The difficulty with this site is that it asks a binder for two kinds of chemistry at once. One part is a polar loop carrying a histidine, an aspartate and a glutamine, with backbone groups open to hydrogen bonding. Beside it lie greasier surfaces: two tryptophans, an isoleucine on a strand, and a proline next to a glutamate. The target is a DUF4326 domain-containing protein from Nocardia, a family whose name marks its function as unknown. The binder is a nanobody of 118 residues, which meets the target mainly through its three variable loops, CDR1, CDR2 and CDR3. Every structure here is a model, and whether a replacement helps, hurts or does nothing to binding is a computed judgement, not a measurement.

Target sequence: MPKRVQLTHDQSWNADDRTVIVAEPSRWANPFRAGAHPGATRAAVTDQFRDWLIYSDDAKAAATRAALPELRGMDLACWCAPGSPCHGDVLLALANDENEDRAAG

Starting binder: EVQLVESGGGLVQAGGSLRLSCAASGSTSYTLMMRWYRQAPGKQRELVASIIFDGDTYYVDSVKGRFTISRDNAENTLYLQMNSLKPEDTAVYYCWDQQVLDRGRGYWGQGTQVTVSS

Here is the predicted structure of the unmutated complex.
Amino acid sequence: MPKRVQLTHDQSWNADDRTVIVAEPSRWANPFRAGAHPGATRAAVTDQFRDWLIYSDDAKAAATRAALPELRGMDLACWCAPGSPCHGDVLLALANDENEDRAAG
Amino acid sequence: EVQLVESGGGLVQAGGSLRLSCAASGSTSYTLMMRWYRQAPGKQRELVASIIFDGDTYYVDSVKGRFTISRDNAENTLYLQMNSLKPEDTAVYYCWDQQVLDRGRGYWGQGTQVTVSS
Repeated sequence: MPKRVQLTHDQSWNADDRTVIVAEPSRWANPFRAGAHPGATRAAVTDQFRDWLIYSDDAKAAATRAALPELRGMDLACWCAPGSPCHGDVLLALANDENEDRAAG
Repeated sequence: EVQLVESGGGLVQAGGSLRLSCAASGSTSYTLMMRWYRQAPGKQRELVASIIFDGDTYYVDSVKGRFTISRDNAENTLYLQMNSLKPEDTAVYYCWDQQVLDRGRGYWGQGTQVTVSS
């Protein structure tokens, strides 16, 4: 079962074929930064990321959306605490969605 | 690929200070985090401190309050300010850089010697 995993300061992930780093500065990073202003909670920027990735005509959003199959079946590594809202959860859900035929790819 | 060059090591008396530098070049825009490690003779290499993109830092307990890790975003240079040095801080200090590319590969510098006399 692909899952979100937490990066930590005191251990590094040794890369393998099953884990992708989705934190800054990877191409998978959330362009909406928590703490950028008082309303930019982790939940809010995660929701912004979801809406941007699914609906935006922005070229970067479209490229990221088209690349989502690369993440299918992969664990996704980011800094967010377990249970905290995270763009990694959005990527995990969208990359592994069994109804991807509606996404057109 | 990232190249790392440490400098700033030397001989210092106990209680003194040193500032280590690590100049990074190459694919520095893909750096996930940077760390300082150290290795004393006959010992395993150990983590000292780390810093990530947003400036968040971590220190092992033995250096907390005495060492400060920092990074110059514009110059791709990592620093370690070491204050209140003790003989047990004597080691070769290594810079380390983890990339988001190359399956999260980490890259090592060559090391710089720090010797703290009692």

Residues are numbered sequentially along each chain, not by an antibody scheme. In the starting model, binder Arg35 and Ser50 hydrogen-bond around target His9, while binder Leu32, Ile52 and Val100 cover target Ile21, Trp79 and Pro25. Binder Gln98 reaches the backbone of target Trp13. This design is the first template. Each mutant is compared with the template of the moment, and replaces it only if it is predicted to bind better.

## Ser50Pro + Val100Arg

The likely effect of Ser50Pro + Val100Arg is that binding gets much weaker, so the template stays. In the template, Ser50 in CDR2 hydrogen-bonds to target His9, and Val100 in CDR3 rests against target Ile21, Pro25 and Ser26. With both replacements the model finds no dependable placement for the binder. Proline's side chain cannot make serine's hydrogen bond, which may be part of the trouble, but the pair does not show which replacement costs more.

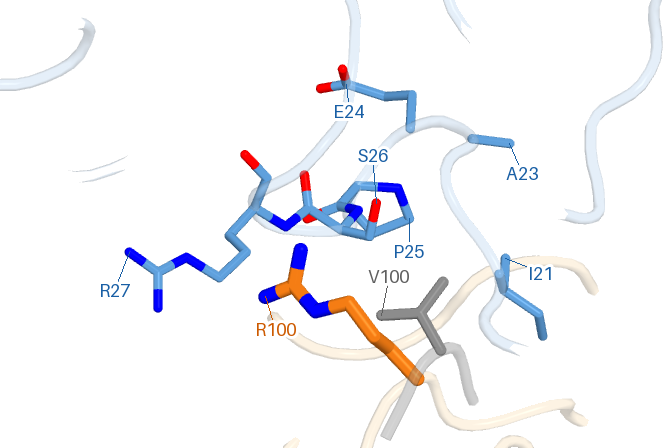
Val100Arg laid onto the earlier design's pose, near target Ile21, Pro25 and Ser26, with the old side chain gray, the new one orange and the target's residues blue. Only one of the repeated predictions is pictured each time, with dashes for its possible hydrogen bonds; a bond that most other predictions lack is treated as absent in the text.

## Leu32Phe + Arg103Lys

Let's talk about Leu32Phe + Arg103Lys. It is predicted to hurt binding to the target badly, and the template is kept. Leu32 in CDR1 sits against target Leu7, Ile21 and Trp79, and Arg103 in CDR3 lies along target Ala15. In the mutant neither contact can be relied on, because the modelled complex loses its definition. Arg103Lys keeps the positive charge, whereas Leu32Phe puts a bulkier ring into an occupied spot, so crowding at position 32 is a plausible but unproven cause.

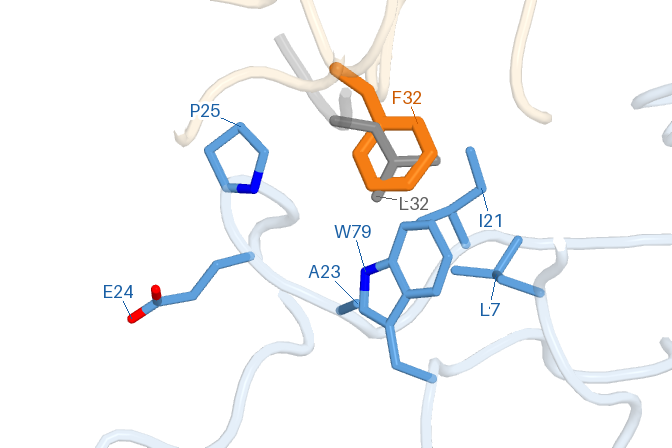
Leu32Phe beside target Leu7, Ile21, Pro25 and Trp79.

## Tyr30Ile + Gln99Lys

There is reason to expect that Tyr30Ile + Gln99Lys makes binding to the target much weaker, and it is not carried forward. The template's contacts here are marginal: Tyr30 in CDR1 just grazes target Pro25, and Gln99 in CDR3 just grazes target Ile21. Even so, the mutant's pose cannot be trusted. Such slight contacts do not explain so large a predicted loss. One possibility is that the new lysine charge is unwelcome near Ile21.

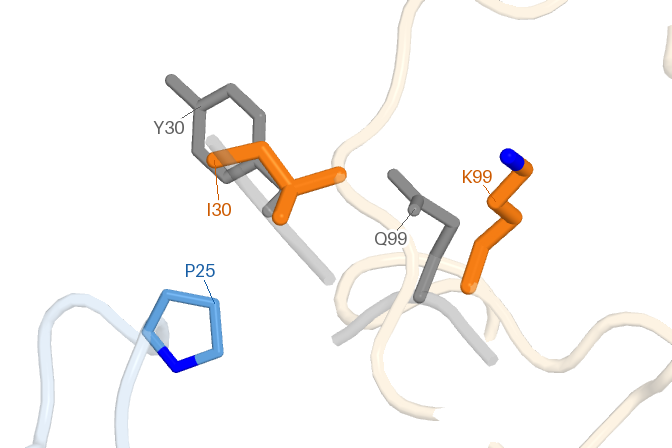
Tyr30Ile + Gln99Lys, with target Pro25 drawn.

## Phe53His + Gln98Leu

Following Phe53His + Gln98Leu, this binder is predicted to bind the target more tightly, and the mutant becomes the new template. In CDR2, Phe53 lies against target Glu24; His53 keeps that contact, adds a hydrogen bond to Glu24 and also touches Pro25. In CDR3, Gln98 gives up its hydrogen bond to the backbone of target Trp13, and Leu98 instead covers Trp13 and Ile21. Elsewhere, Leu32 moves from Leu7 to Pro25, and Arg103 reaches Met74. A likely reason is that each new side chain matches its surroundings, polar beside glutamate and greasy beside tryptophan and isoleucine, though the two effects are not separated.

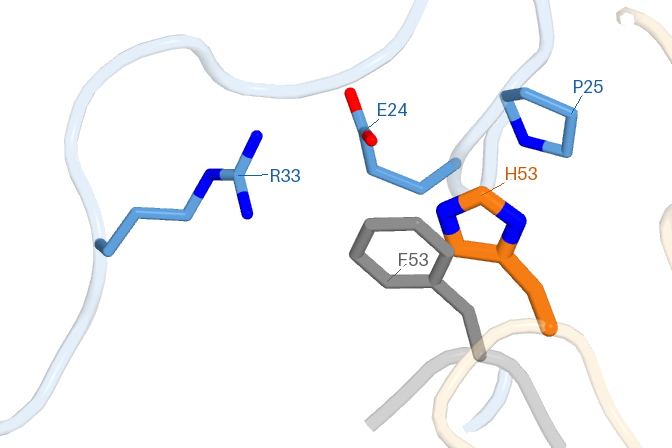
Phe53His beside target Glu24, Pro25 and Arg33.

## Arg35Gly + Ser50Gly

The thing to know about Arg35Gly + Ser50Gly is that it is predicted to weaken the interaction with the target severely. The template does not change. Arg35 in CDR1 uses its side chain to hydrogen-bond to the backbone of target His9 and Gln11, and Ser50 in CDR2 both hydrogen-bonds to His9 and rests on it. Glycine has no side chain to do either job. Losing both anchors on the same loop probably explains why the model no longer places the binder with any certainty.

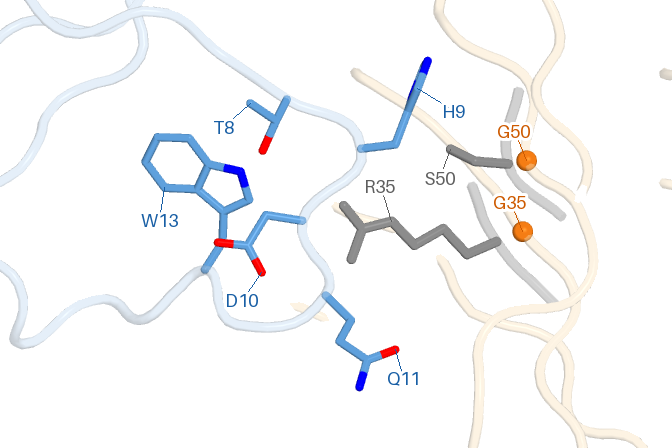
Arg35Gly + Ser50Gly beside target Thr8, His9, Asp10, Gln11 and Trp13.

## Ile52Thr + His53Phe

Following Ile52Thr + His53Phe, the target is predicted to be bound about as well as by the template, which therefore stays in place. In CDR2, Thr52 touches the same target residues as Ile52, His9 and Trp79. Phe53 still covers Glu24 and Pro25 but loses the histidine's hydrogen bond to Glu24. Meanwhile binder Asp56 gains a hydrogen bond to His9, and Arg103 lets go of Met74. One hydrogen bond lost and another gained may roughly cancel.

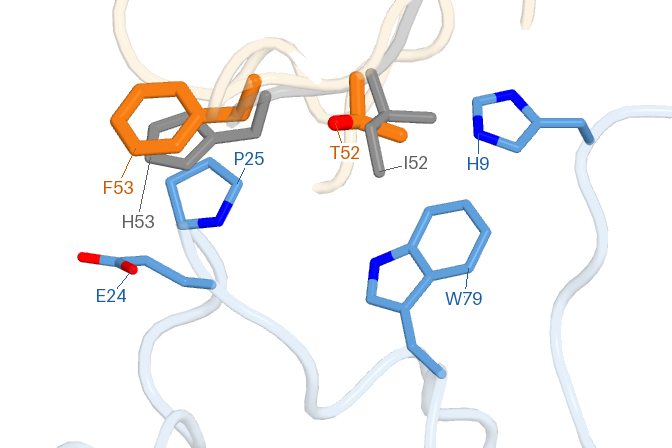
Ile52Thr + His53Phe beside target His9, Glu24, Pro25 and Trp79.

## Leu32Arg + Ile52Asn

The likely effect of Leu32Arg + Ile52Asn is that binding gets much weaker, and the template is retained. Leu32 in CDR1 covers target Ile21, Pro25 and Trp79, while Ile52 in CDR2 covers His9 and Trp79. Both replacements are more polar, and the mutant has no reliable modelled arrangement. The probable problem is a charged arginine and a polar asparagine facing a largely greasy surface, with the blame left undivided.

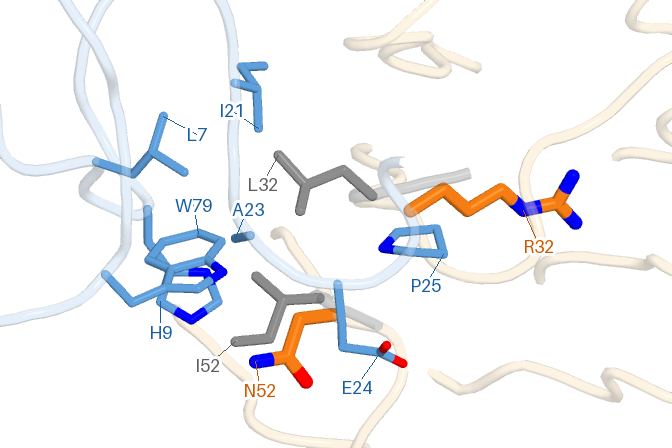
Leu32Arg + Ile52Asn laid onto the earlier design's pose, near target His9, Ile21, Pro25 and Trp79.

## Leu32Val + Val100Thr

Let's talk about Leu32Val + Val100Thr. It is predicted to help binding to the target, and it becomes the template. In CDR1, Val32 still meets target Ile21 and Trp79 but drops Pro25. In CDR3, Thr100 keeps all of Val100's partners: Ile21, Pro25 and Ser26. The contacts, then, do not explain the improvement. Both changes are small, and a slightly better fit is only a guess.

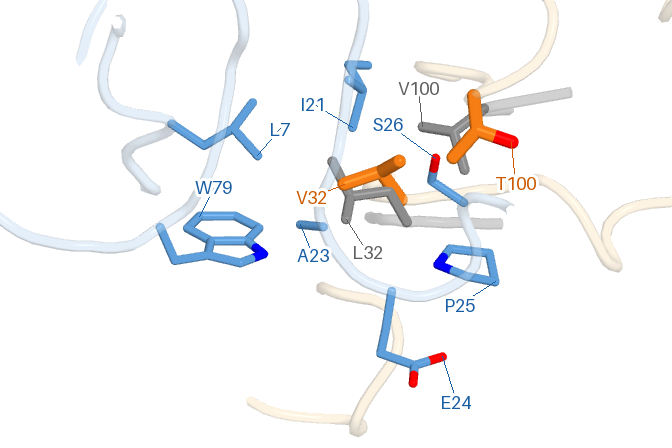
Leu32Val + Val100Thr beside target Ile21, Pro25, Ser26 and Trp79.

## Arg35Leu + Arg105Lys

There is reason to expect that Arg35Leu + Arg105Lys makes binding to the target weaker, so the template stands. Arg35 now hydrogen-bonds to the backbone of target Thr8, His9 and Gln11; Leu35 makes none of these bonds and only brushes His9. Arg105, at the end of CDR3, has faint contact with Ala15 and Asp17, and Lys105 has nothing lasting. Binder Tyr58 also leaves Asp10, and the backbone of binder Gly104 loses its hydrogen bond to Trp13. The likeliest reason is that leucine's side chain cannot hydrogen-bond.

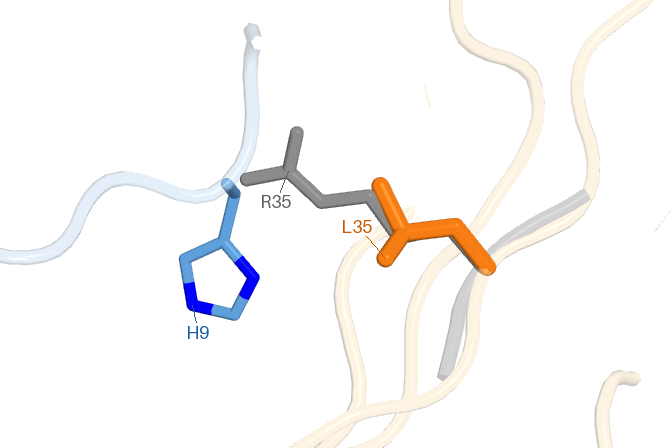
Arg35Leu beside target His9, with the old binder laid onto the new pose.

## Tyr58Met + Arg103Gln

Following Tyr58Met + Arg103Gln, this binder is predicted to bind the target less tightly, and the mutant is set aside. Met58 in CDR2 touches the same target residues as Tyr58, His9 and Asp10. Gln103 in CDR3 stays on Asp17, just as Arg103 does. The contact pattern is therefore no guide to the loss. Methionine does lack tyrosine's aromatic ring, which may matter beside His9.

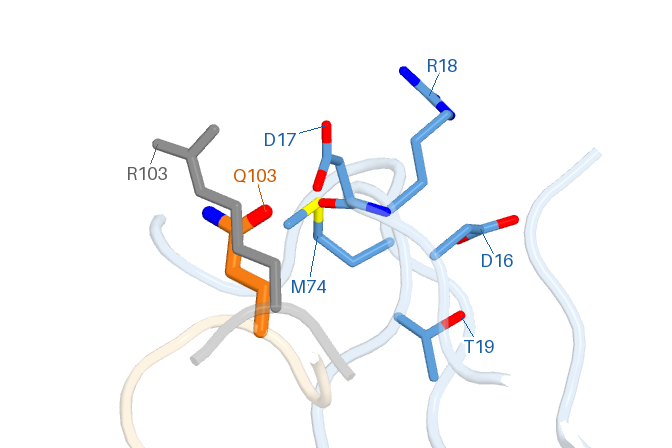
Arg103Gln beside target Asp16, Asp17, Thr19 and Met74.

## Ser29Tyr + Thr100Lys

The thing to know about Ser29Tyr + Thr100Lys is that it is predicted to weaken the interaction with the target greatly. The template is unchanged. Ser29 in CDR1 has only a glancing contact with target Pro25, while Thr100 in CDR3 sits on Ile21, Pro25 and Ser26. The mutant has no modelled pose worth reading contacts from. A long, charged lysine is a poor match for isoleucine and proline, which may account for some of the loss, though the large tyrosine could also contribute.

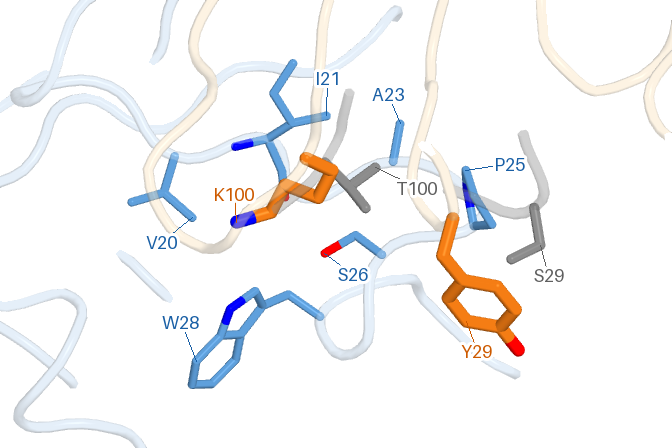
Ser29Tyr + Thr100Lys beside target Ile21, Pro25 and Ser26.

## Tyr58His + Arg103Ile

Following Tyr58His + Arg103Ile, the target is predicted to be bound better than by the template, and this mutant takes over that role. His58 in CDR2 keeps Tyr58's contacts with target His9 and Asp10. In CDR3, Arg103 sits on Asp17, whereas Ile103 moves to Thr19. Binder Asp56 gains a hydrogen bond to His9, and Thr100 loses contact with Pro25. The added hydrogen bond may help, but the two replacements cannot be credited separately.

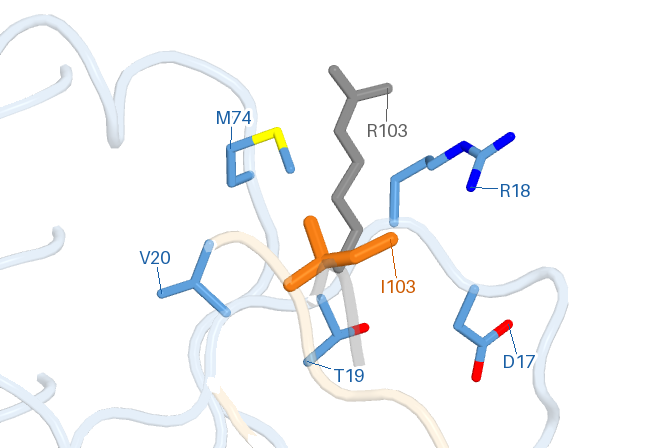
Arg103Ile beside target Asp17, Thr19, Val20 and Met74.

## Ile52Thr + Leu98Val

The likely effect of Ile52Thr + Leu98Val is that binding gets much weaker, and the template remains. Ile52 in CDR2 lies on target His9 and Trp79, and Leu98 in CDR3 lies on Trp13 and Ile21. The mutant's placement is too uncertain to show what takes over from them. Thr52 is tolerated earlier, in a different template and beside Phe53, so suspicion leans towards Leu98Val: valine is shorter and may fill less of the space between Trp13 and Ile21.

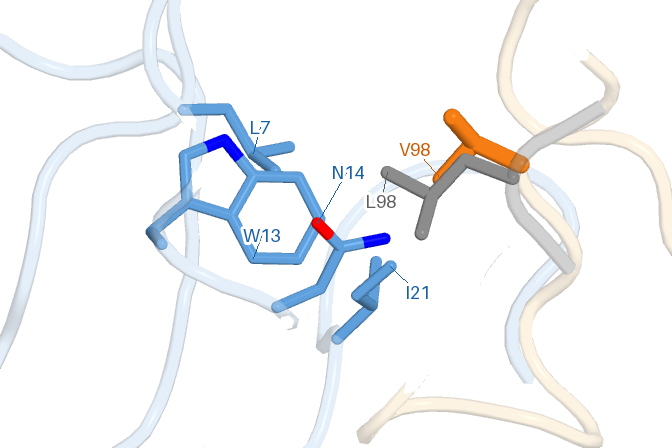
Leu98Val beside target Leu7, Trp13, Asn14 and Ile21.

## Val32Ile + Leu98Gln

Let's talk about Val32Ile + Leu98Gln. It is predicted to do serious harm to binding, and it goes no further. Val32 in CDR1 touches target Ile21 and Pro25; Ile32 touches both and adds Ala23, Glu24 and Trp79. Gln98 in CDR3 still reaches Leu98's partners, Trp13 and Ile21. On contacts alone the mutant looks no poorer, so they do not explain the result. A possible reason is that glutamine's polar group suits this greasy patch less well than leucine.

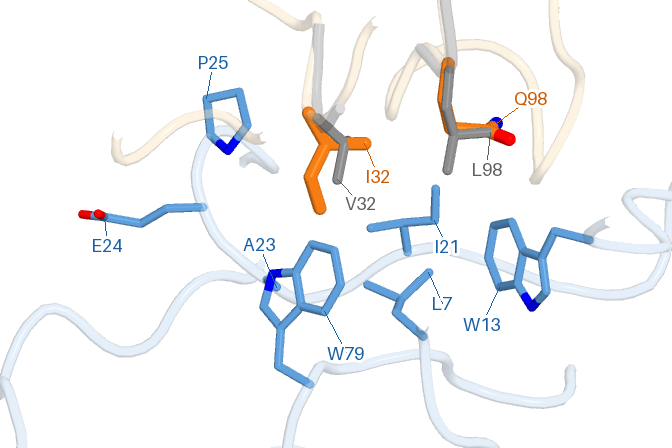
Val32Ile + Leu98Gln beside target Trp13, Ile21, Pro25 and Trp79.

## Ser50Gly + Asp56Arg

There is reason to expect that Ser50Gly + Asp56Arg makes binding to the target far weaker, and the template holds. Both positions are in CDR2 and both serve target His9: Ser50 hydrogen-bonds to its side chain and its backbone, and Asp56 adds another hydrogen bond. After the replacements no pose can be modelled with assurance. Glycine certainly cannot supply serine's side-chain bonds, which is a likely reason, while arginine's reversal of charge at 56 may add to it.

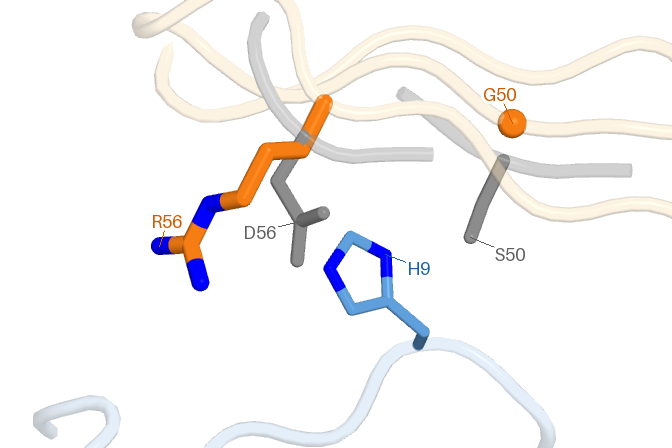
Ser50Gly + Asp56Arg beside target His9.

## Leu98Val + Thr100Phe

Following Leu98Val + Thr100Phe, this binder is predicted to bind the target much less tightly, so the template is left as it is. Both positions are in CDR3. Leu98 covers target Trp13 and Ile21, and Thr100 touches Ile21 and Ser26. The mutant's interface cannot be resolved with any confidence. Phenylalanine is far larger than threonine and may not fit beside Ile21, but Val98 is also present in this failure, as in an earlier one.

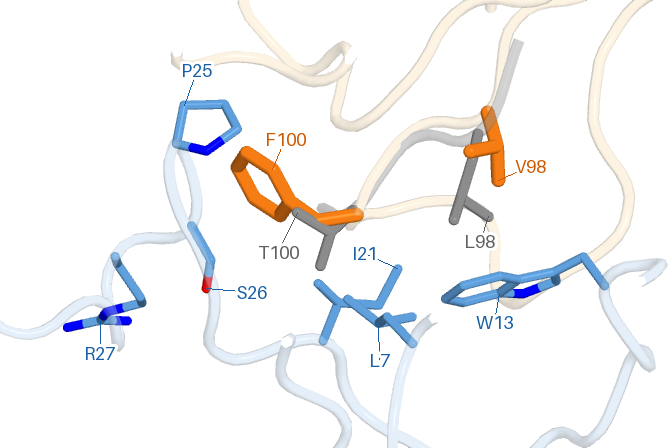
Leu98Val + Thr100Phe beside target Trp13, Ile21, Pro25 and Ser26.

## Val32Phe + His53Phe

The thing to know about Val32Phe + His53Phe is that it is predicted to weaken the interaction with the target drastically. The template carries on. Val32 in CDR1 touches target Ile21 and Pro25, and His53 in CDR2 touches Glu24 and Pro25. The modelled contacts dissolve into uncertainty in the mutant. Phe53 is acceptable in earlier designs, while Phe32 also appears in an earlier failed pair, so the bulk of Phe32 is the likelier fault, without being isolated.

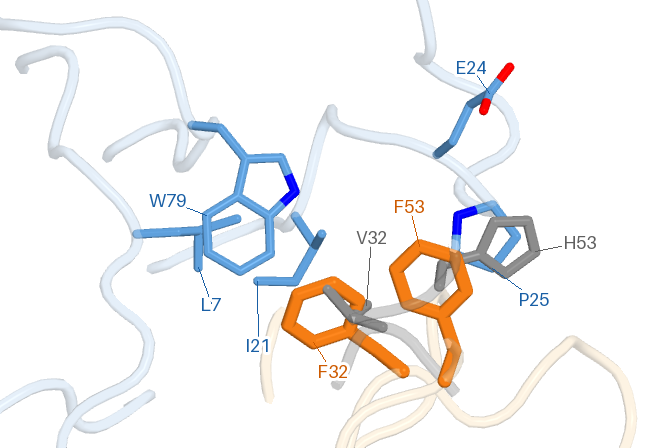
Val32Phe + His53Phe beside target Ile21, Glu24, Pro25 and Trp79.

## Ser50Asn + Asp102Glu

Following Ser50Asn + Asp102Glu, the target is predicted to be bound far worse than by the template, which is kept. Asn50 in CDR2 still hydrogen-bonds to the side chain of target His9 and rests on it, but Ser50's bond to the His9 backbone is gone. Binder Asp56 loses its hydrogen bond to His9 as well, while Thr100 gains one to the backbone of Ile21. In CDR3, Glu102 grazes Val20 just as Asp102 does. Asparagine is larger than serine and may disturb the bonding around His9.

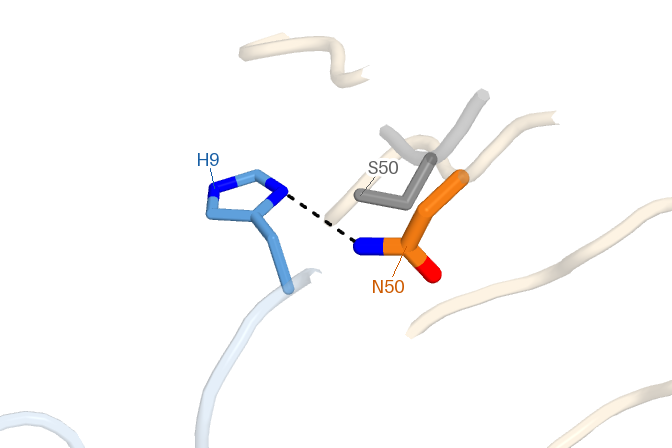
Ser50Asn beside target His9.

## The final design

The best design is the template set by Tyr58His + Arg103Ile. Relative to the start it carries Leu32Val, Phe53His, Tyr58His, Gln98Leu, Val100Thr and Arg103Ile. It is predicted to bind far better than the starting binder, though its modelled interface earns only moderate confidence.

Final binder: EVQLVESGGGLVQAGGSLRLSCAASGSTSYTVMMRWYRQAPGKQRELVASIIHDGDTHYVDSVKGRFTISRDNAENTLYLQMNSLKPEDTAVYYCWDLQTLDIGRGYWGQGTQVTVSS

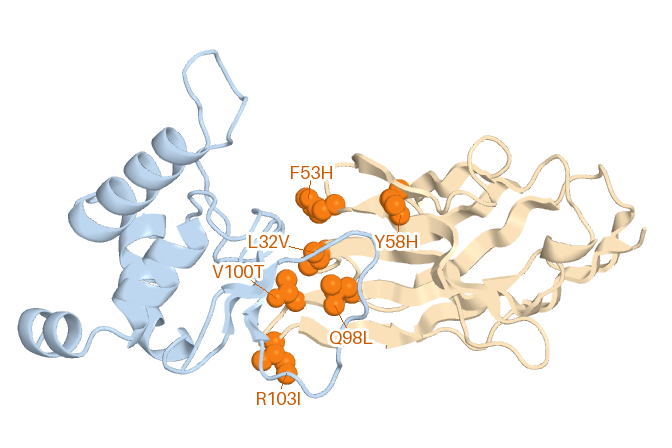
The whole final complex, with the target pale blue, the binder pale orange, and the side chains that differ from the start shown as orange spheres.

## What this target wants

The predictions favor a binder that holds the His9 loop with hydrogen bonds and covers Trp13, Ile21 and Trp79 with compact, mostly greasy side chains.

For the His9 loop, keep Arg35, whose side chain bonds to the backbone of Thr8, His9 and Gln11; both mutants lacking it are predicted to be weaker. Keep Ser50 too: proline, glycine and asparagine all appear only in mutants that do far worse, though always with a partner replacement. Asp56 adds a bond to His9, and its one replacement, arginine, fails alongside Ser50Gly. At 58, an aromatic side chain is the safer choice: tyrosine serves and histidine belongs to an improving pair, while methionine belongs to a weaker one.

For the greasy side, position 98 favors leucine. Valine and glutamine there accompany large predicted losses, although glutamine does serve in the weaker starting design. Position 32 takes leucine or valine; phenylalanine and arginine appear only in failures, and isoleucine is unresolved because it is tried only with Gln98. Position 100 accepts valine or threonine, while arginine, lysine and phenylalanine there all come with large losses. Position 52 suits isoleucine, and threonine is tolerated once.

At the edges, position 53 can be histidine or phenylalanine against Glu24 and Pro25, and isoleucine at 103, against Thr19, is part of an improving pair.

Above all, avoid placing charge or extra bulk against Ile21 and Pro25, and avoid stripping the hydrogen bonds from around His9. Because replacements are made in pairs, these preferences are strongest where a position fails repeatedly with different partners, as at 50, 98 and 100, and more tentative elsewhere.